# Substitutions in a minibinder against a bacterial DUF192 domain-containing protein

Target, a DUF192 domain-containing protein: MSKQYLNFVQKLFKYFIFLLFVSNLHASKVIDIKEYLSDIEIVSKYEDRKKGLMNRRSIPNDYGMLFIWPYERKQCMWMKNTYVPLSVAYIDIRGKIIEIYDMVPFSKDSVCSTKAAKYALEVNSGWFEEKDINIGDSIEVKKLFSND

Starting minibinder, 72 residues: DIPLFKIDDDEEQLKALIIALKQVIAKGTDEQAAKARELLHKVKAYKGGSPQELQELQDEVISHIYDYQKQQ

Here is the predicted structure of the unmutated complex.
């Protein structure tokens, strides 16, 4: 087999590996969250946000809690009195998911956004990964208000 | 637009919250003013804590001021 043939084959293999690597990149998408969660509880009053999912023994995998602040800033959550392992997405005023964290049951450690967030969505731990929902994706949050 | 939502400086925000609470005390209904006095005491007595404890105090105060402003 000629050296020119081997070099050509090696180039094709390298290009193929590069294409496999690139194919794992996810384009940002706009999500209708109702296609994923059949039960979304919206908490917008201070007392409801403070309580969150405390004292709940479990939540269905198609349930989420949407936190709405009257202002966009760095926000913190904790798992005080919270049995259910949760993941949280911090969401800016445009509906963009800016950060995702897993939260440990009963932990009093603060889990805070590093950028300003207007909303947070809490779901069962690992749910975002399961649904292939990533940082940079956008949620049509305003559609959730109009159903009332 | 609203200075109460400062992101980076907790001391400046607490000062702004005190000023706003004093305005609610001066101009609010008896019920709004009573709540604002309670919150003012909490803010003045605040000696630090976790980020969540600070956020809960800020969120309680800002929510009351926001409710007052909506009734103007």
């Amino acid at each position: 087999m000629s050296k020119q043939y081997l070099n050509f084959v090696q180039k094709l293999f390298k290009y193929f590996i590069f294409l496999l690597f690139v194919s794992n990149l996810h384009a940002s998408k706009v999500i209708d969250i109702k296609e994923y969660l059949s039960d979304i509880e919206i908490v917008s009053k201070y007392e409801d946000r403070k309580k969150g999912l405390m004292n709940r023994r479990s939540i269905p995998n198609d349930y989420g809690m949407l936190f709405i602040w009257p202002y966009e800033r760095k926000q913190c959550m904790w798992m005080k009195n919270t049995y259910v392992p949760l993941s949280v997405a911090y969401i800016d005023i445009r509906g963009k998911i800016i950060e995702i964290y897993d939260m440990v049951p009963f932990s009093k450690d603060s889990v805070c956004s590093t950028k300003a967030a207007k909303y947070a969505l809490e779901v069962n731990s690992g749910w975002f990964e399961e649904k292939d929902i990533n940082i940079g994706d956008s949620i049509e949050v305003k559609k959730l208000f109009s159903n009332d | 637009d609203i200075p109460l939502f400062k992101i980076d400086d907790d001391e400046e925000q607490l000062k702004a919250l005190i000023i706003a609470l004093k305005q609610v005390i001066a101009k609010g209904t008896d019920e709004q003013a009573a709540k604002a006095r309670e919150l003012l005491h909490k803010v003045k007595a605040y000696k630090g804590g976790s980020p969540q404890e600070l956020q809960e105090l800020q969120d309680e105060v800002i929510s009351h001021i926001y409710d007052y402003q909506k009734q103007q």

The site on the target combined helical residues Tyr46, Glu47, Arg49 and Lys50 with a loop stretch from Trp69 to Trp78 and two further loop residues, Ser110 and Cys112. All structures and outcomes here were computed, and none was measured experimentally.

## Pro51Gln + Glu60Phe

With Pro51Gln + Glu60Phe, the binder was predicted to grip the target worse than the starting design, which remained the current lead. Both substitutions lay in helix 3, but neither design could be placed reliably on the target, so no contacts explained the difference.

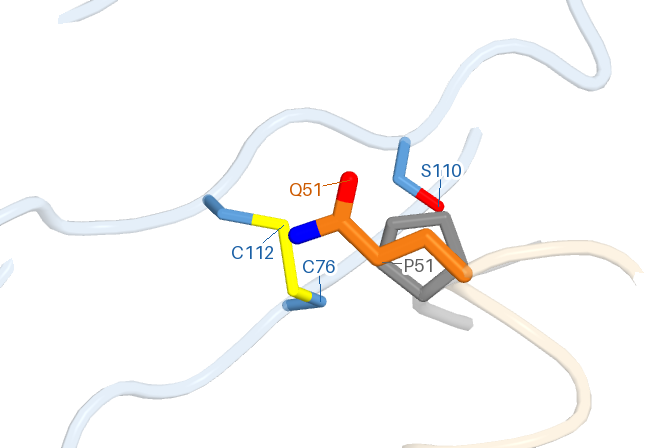
Pro51Gln is shown with target Cys76, Ser110 and Cys112, the old side chain in gray, the new one in orange and target residues in blue. Only one of the repeated predictions is pictured each time, with dashes for its possible hydrogen bonds; only those that persist from model to model count as bonds in the text.

## Phe5Glu

With Phe5Glu, the binder was expected to bind more tightly, and it became the current lead. It now had a defined pose, in which loop residue Glu5 rested against target Tyr71 and made a backbone hydrogen bond to target Arg73. An acid plausibly suited the neighborhood of that arginine better than a phenyl ring did.

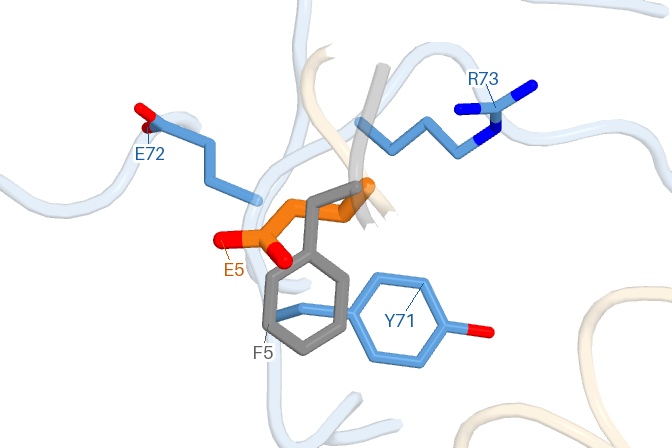
Phe5Glu is shown with target Tyr71, Glu72 and Arg73.

## Gln13Thr + Gln55Thr + Glu60Ala

All told, the Gln13Thr + Gln55Thr + Glu60Ala variant was modelled as binding far more weakly, with no dependable pose. In the lead, Gln13 of helix 1 grazed target Arg73, while Glu60 lay against target Tyr46, close to the similarly charged Glu47. Gln55 of helix 3 contacted target Gln75 and Cys76 and hydrogen-bonded to the latter's backbone. A β-branched threonine may have missed that bond, though its effect was not isolated.

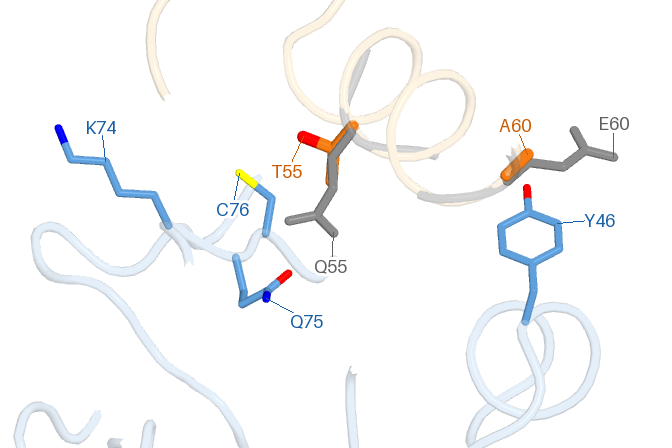
Gln55Thr and Glu60Ala appear with target Tyr46, Lys74, Gln75 and Cys76.

## Ile7Gln + Gln52Glu + Asp59Phe

The Ile7Gln + Gln52Glu + Asp59Phe variant was predicted to bind far less tightly than the current lead, and its placement became uncertain. Loop residue Ile7 had made a backbone hydrogen bond to target Arg73. In helix 3, Gln52 had nestled against target Cys76, Met77 and Trp78, hydrogen-bonding to the Met77 backbone. Binder Asp59 had formed a salt bridge with target Arg49 and a hydrogen bond to Tyr71. Phenylalanine could supply neither, one possible cause among three.

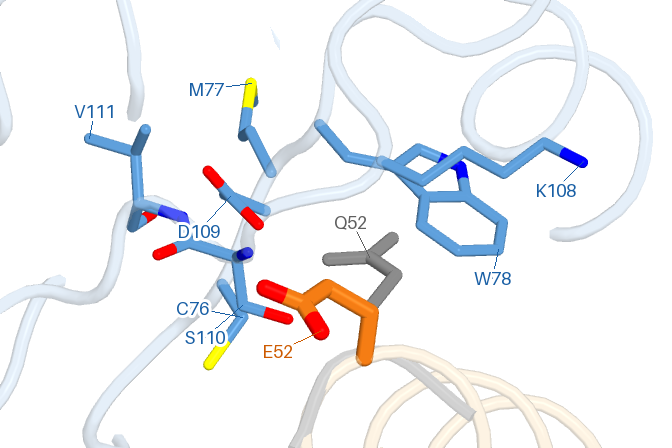
Gln52Glu is overlaid on the earlier design's pose, with target Cys76, Met77, Trp78 and Ser110.

## Tyr66Phe

With Tyr66Phe, the binder gripped the target better in the prediction and became the current lead. Either ring, on helix 3, lay against target Pro70 and Tyr71, so the local contacts did not explain the gain. Elsewhere, binder Gln13 settled against target Arg73, and binder Gln55 and Asp59 gained hydrogen bonds to target Gln75 and Trp69, respectively.

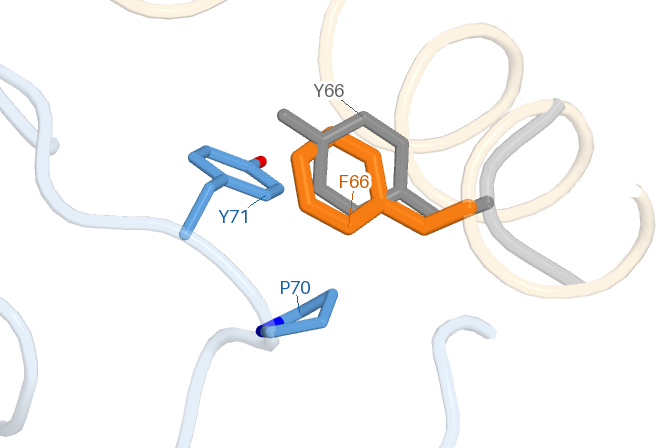
Tyr66Phe is shown with target Pro70 and Tyr71.

## Glu53Asp + Glu56Asp + Glu60Asp

With Glu53Asp + Glu56Asp + Glu60Asp, the binder was expected to bind much less tightly and lost its defined pose. Along helix 3, Glu53 had brushed target Trp78, Glu56 had met target Lys50, and Glu60 had met target Tyr46. Charge was conserved, so shorter reach or aspartate's poorer helix propensity was the likelier problem.

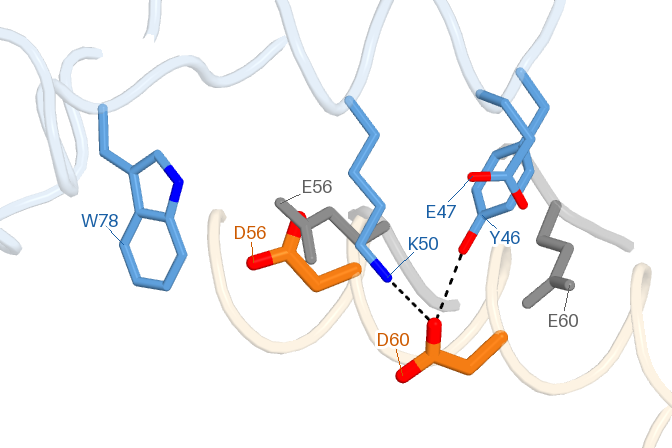
Glu56Asp and Glu60Asp appear with target Tyr46, Glu47, Lys50 and Trp78.

## Ser50Asp + Asp59Glu

Overall, the Ser50Asp + Asp59Glu variant was computed to bind far more weakly, without a reliable placement. Loop residue Ser50 had only skimmed target Trp78 and Ser110, whereas Asp59 had engaged target Tyr46, Arg49, Trp69 and Tyr71. An extra methylene may have pushed the carboxylate out of that network, although the new charge at position 50 could also have hurt.

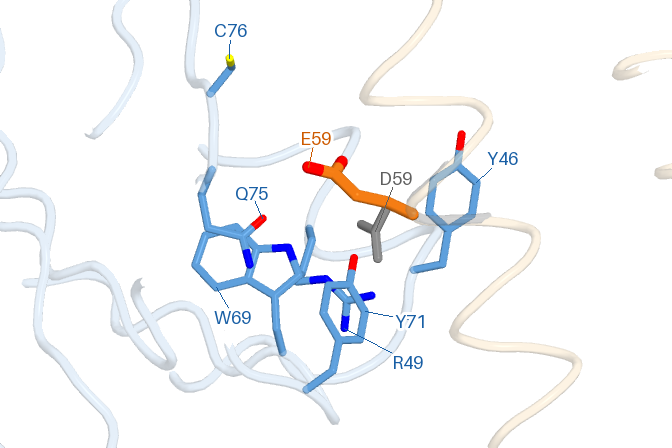
Asp59Glu is overlaid on the earlier design's pose, with target Tyr46, Arg49, Trp69 and Tyr71.

## Asp59Leu

The Asp59Leu variant was predicted to bind far less tightly than the current lead, and no clear pose emerged. Leucine branches like aspartate but could neither pair with target Arg49 nor accept hydrogen bonds from Trp69 and Tyr71. This lone substitution suggested that the carboxylate anchored the interface.

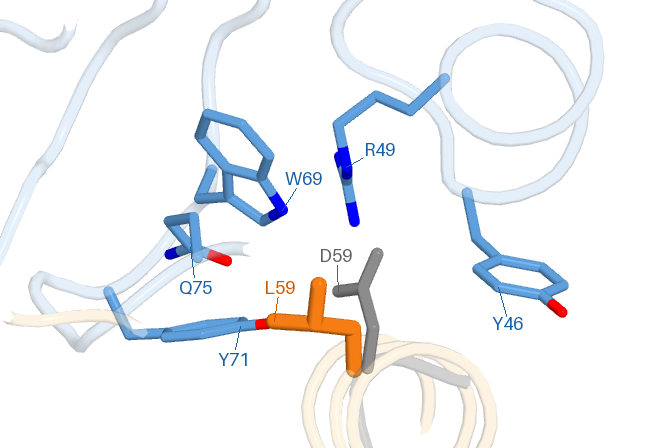
Asp59Leu is overlaid on the earlier design's pose, with target Tyr46, Arg49, Trp69 and Tyr71.

## Glu56Arg

With Glu56Arg, the binder's modelled grip was far worse, and its position on the target was unresolved. Glu56 had lain against target Lys50, so arginine probably brought two positive charges together, and its bulk may have added to the trouble.

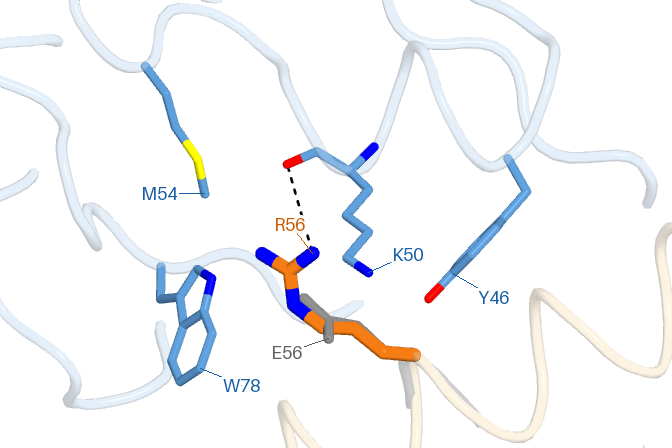
Glu56Arg is shown with target Tyr46, Lys50, Met54 and Trp78.

## Gln52Met + Glu56Leu

With Gln52Met + Glu56Leu, the binder was expected to bind far more tightly, and both substitutions were carried forward. Met52 gave up the hydrogen bond to the target Met77 backbone, but kept its backbone bond to target Ser110 and extended its packing from Cys76, Met77 and Trp78 to that serine. Leu56 still touched target Lys50 and added a backbone hydrogen bond to Tyr46, while binder Gln55 lost its bond to target Gln75. Nonpolar packing seemed to outweigh the lost polar contacts, though neither substitution could be credited alone.

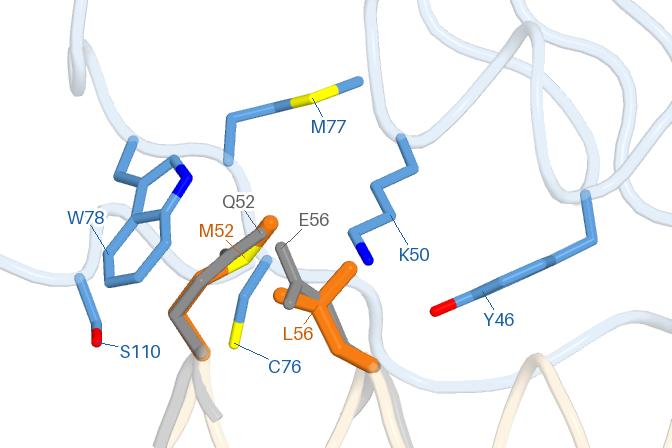
Gln52Met and Glu56Leu appear with target Tyr46, Lys50, Cys76, Met77, Trp78 and Ser110.

## Glu5Asp + Lys6Ala

All told, the Glu5Asp + Lys6Ala variant was predicted to bind more weakly and was dropped. Asp5 still met target Tyr71, but Ala6 lacked the lysine's light touch on target Arg73, and binder residues 5 and 7 lost their backbone hydrogen bonds to that arginine. A new bond from binder Gln13 to Arg73, and contact between binder Leu56 and target Trp78, apparently did not make up for the loosened loop.

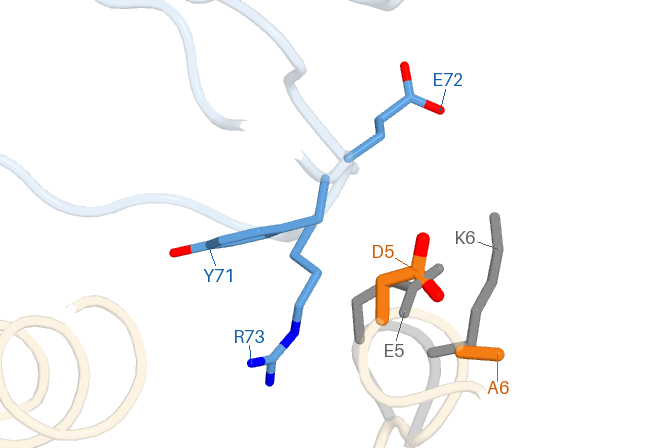
Glu5Asp and Lys6Ala appear with target Tyr71, Glu72 and Arg73.

## Met52Leu

The Met52Leu variant was expected to bind far less tightly than the current lead. Leucine reached target Trp78 and Ser110 but no longer Cys76 or Met77, and the backbone bond to Ser110 disappeared. Binder Pro51, Glu53 and Gln55 also lost contacts, although Leu56 gained one with target Trp78. Hydrophobicity alone was evidently insufficient, and the pocket seemed to need a long, unbranched chain.

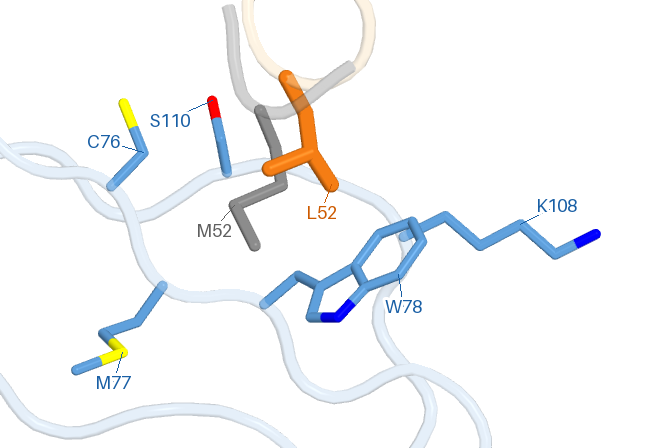
Met52Leu is shown with target Cys76, Met77, Trp78 and Ser110.

## Ile62Arg

With Ile62Arg, the binder was computed to grip the target much worse. This helix 3 position still contacted target Tyr71 but now put a positive charge near target Arg73. Binder Glu5 and Ile7 lost their backbone bonds to Arg73, as did Leu56 to target Tyr46. Repulsion plausibly disturbed the loop's attachment, and new contacts with target Cys112 and Trp78 did not compensate.

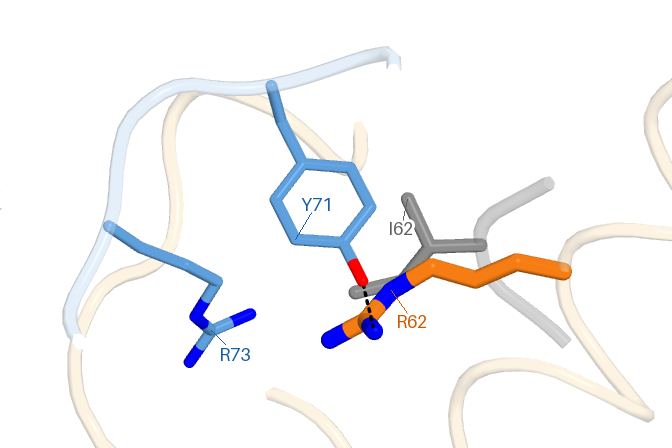
Ile62Arg is shown with target Tyr71 and Arg73.

## Gln55Met + Asp59Phe + Glu60Met

With Gln55Met + Asp59Phe + Glu60Met, the binder was expected to bind far less tightly and could not be placed with any certainty. The substitutions removed the amide that bonded to the target Cys76 backbone, the carboxylate paired with target Arg49, and the acid near target Glu47. Given Asp59Leu, losing Asp59 could have been enough.

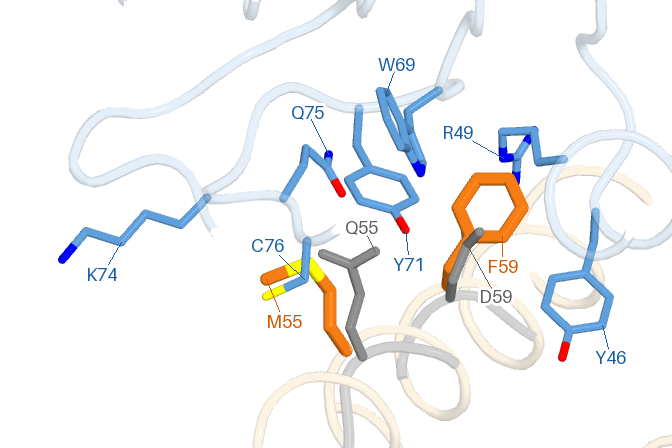
Asp59Phe and Gln55Met are overlaid on the earlier design's pose, with target Arg49, Trp69, Tyr71, Gln75 and Cys76.

## Gln13Leu + Gln55Asn + Phe66Tyr

Taken as a whole, the Gln13Leu + Gln55Asn + Phe66Tyr variant was modelled as binding more strongly and became the current lead. Asn55 hydrogen-bonded to the target backbone at Lys74 as well as Cys76. Leu13 only grazed target Arg73, and the restored Tyr66 kept the ring contacts with target Pro70 and Tyr71. Binder Leu4 gained a backbone bond to target Arg73, while Leu56 lost its own to target Tyr46. The shorter amide offered the most visible explanation, but it was never tested alone.

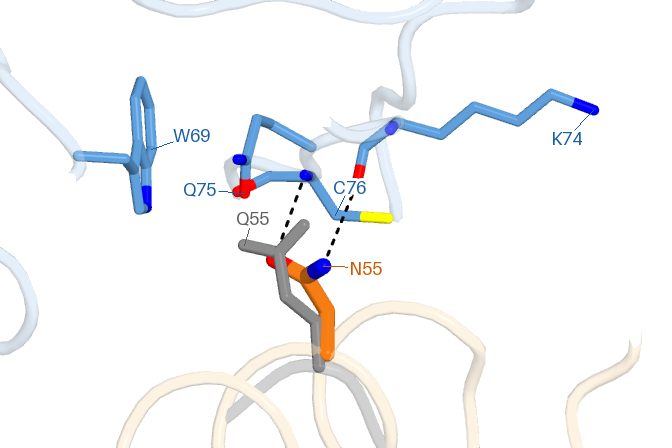
Gln55Asn is shown with target Trp69, Lys74, Gln75 and Cys76.

## Met52Lys + Asp59Glu + Glu60Lys

The Met52Lys + Asp59Glu + Glu60Lys variant was predicted to bind far less tightly than the current lead, with no settled pose. Lys52 put a charge where methionine had fitted against target Cys76, Met77 and Trp78, and Glu59 lengthened the acid facing target Arg49. Either could have masked any benefit of Lys60 near target Glu47.

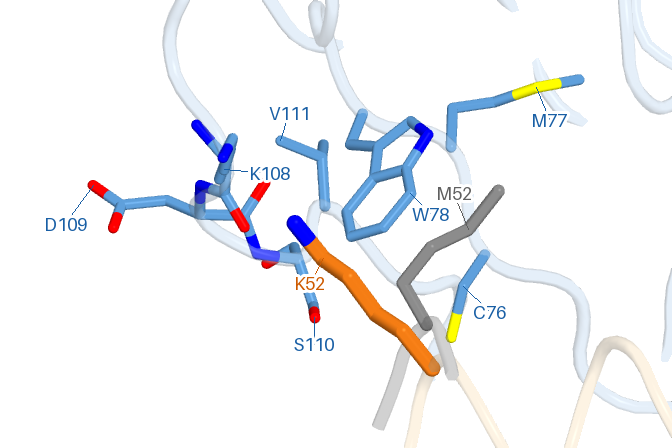
Met52Lys is overlaid on the earlier design's pose, with target Cys76, Met77, Trp78 and Ser110.

## What this target wants from a binder

The best design overall carried Phe5Glu + Gln13Leu + Gln52Met + Gln55Asn + Glu56Leu. Its interface was modelled with confidence, and its predicted binding was far better than that of the start.

Final sequence: DIPLEKIDDDEELLKALIIALKQVIAKGTDEQAAKARELLHKVKAYKGGSPMELNLLQDEVISHIYDYQKQQ

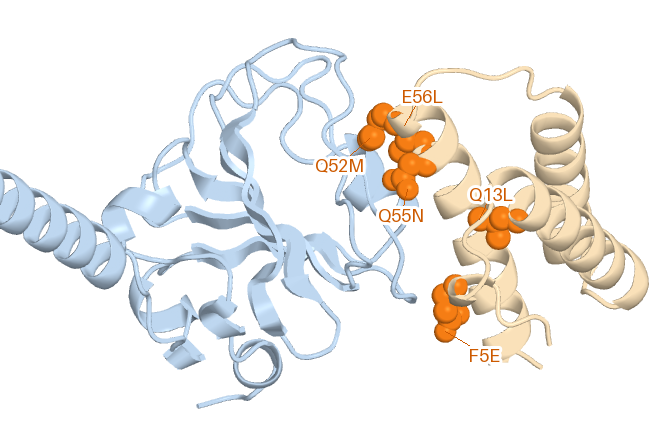
The whole final complex shows the target in pale blue, the binder in pale orange and side chains that differ from the start as orange spheres.

The predictions favored an interface carried by binder helix 3, with a short acid, Asp59, joining target Arg49, Trp69 and Tyr71, and a flexible nonpolar Met52 against target Cys76, Met77, Trp78 and Ser110. Between them, the better designs had an amide at 55 for the target backbone and leucine at 56 beside target Lys50. Binder Ile62 and either aromatic ring at 66 covered target Tyr71, while the N-terminal loop, best with glutamate at 5, held target Arg73 through its backbone.

The predictions disfavored arginine at binder positions 56 and 62, next to the target's basic residues, and leucine at 52 or 59. Every variant that replaced Asp59 fared far worse. Shortening the helix 3 glutamates together also fared badly, but Glu60 was never changed alone, so its own preference remained open.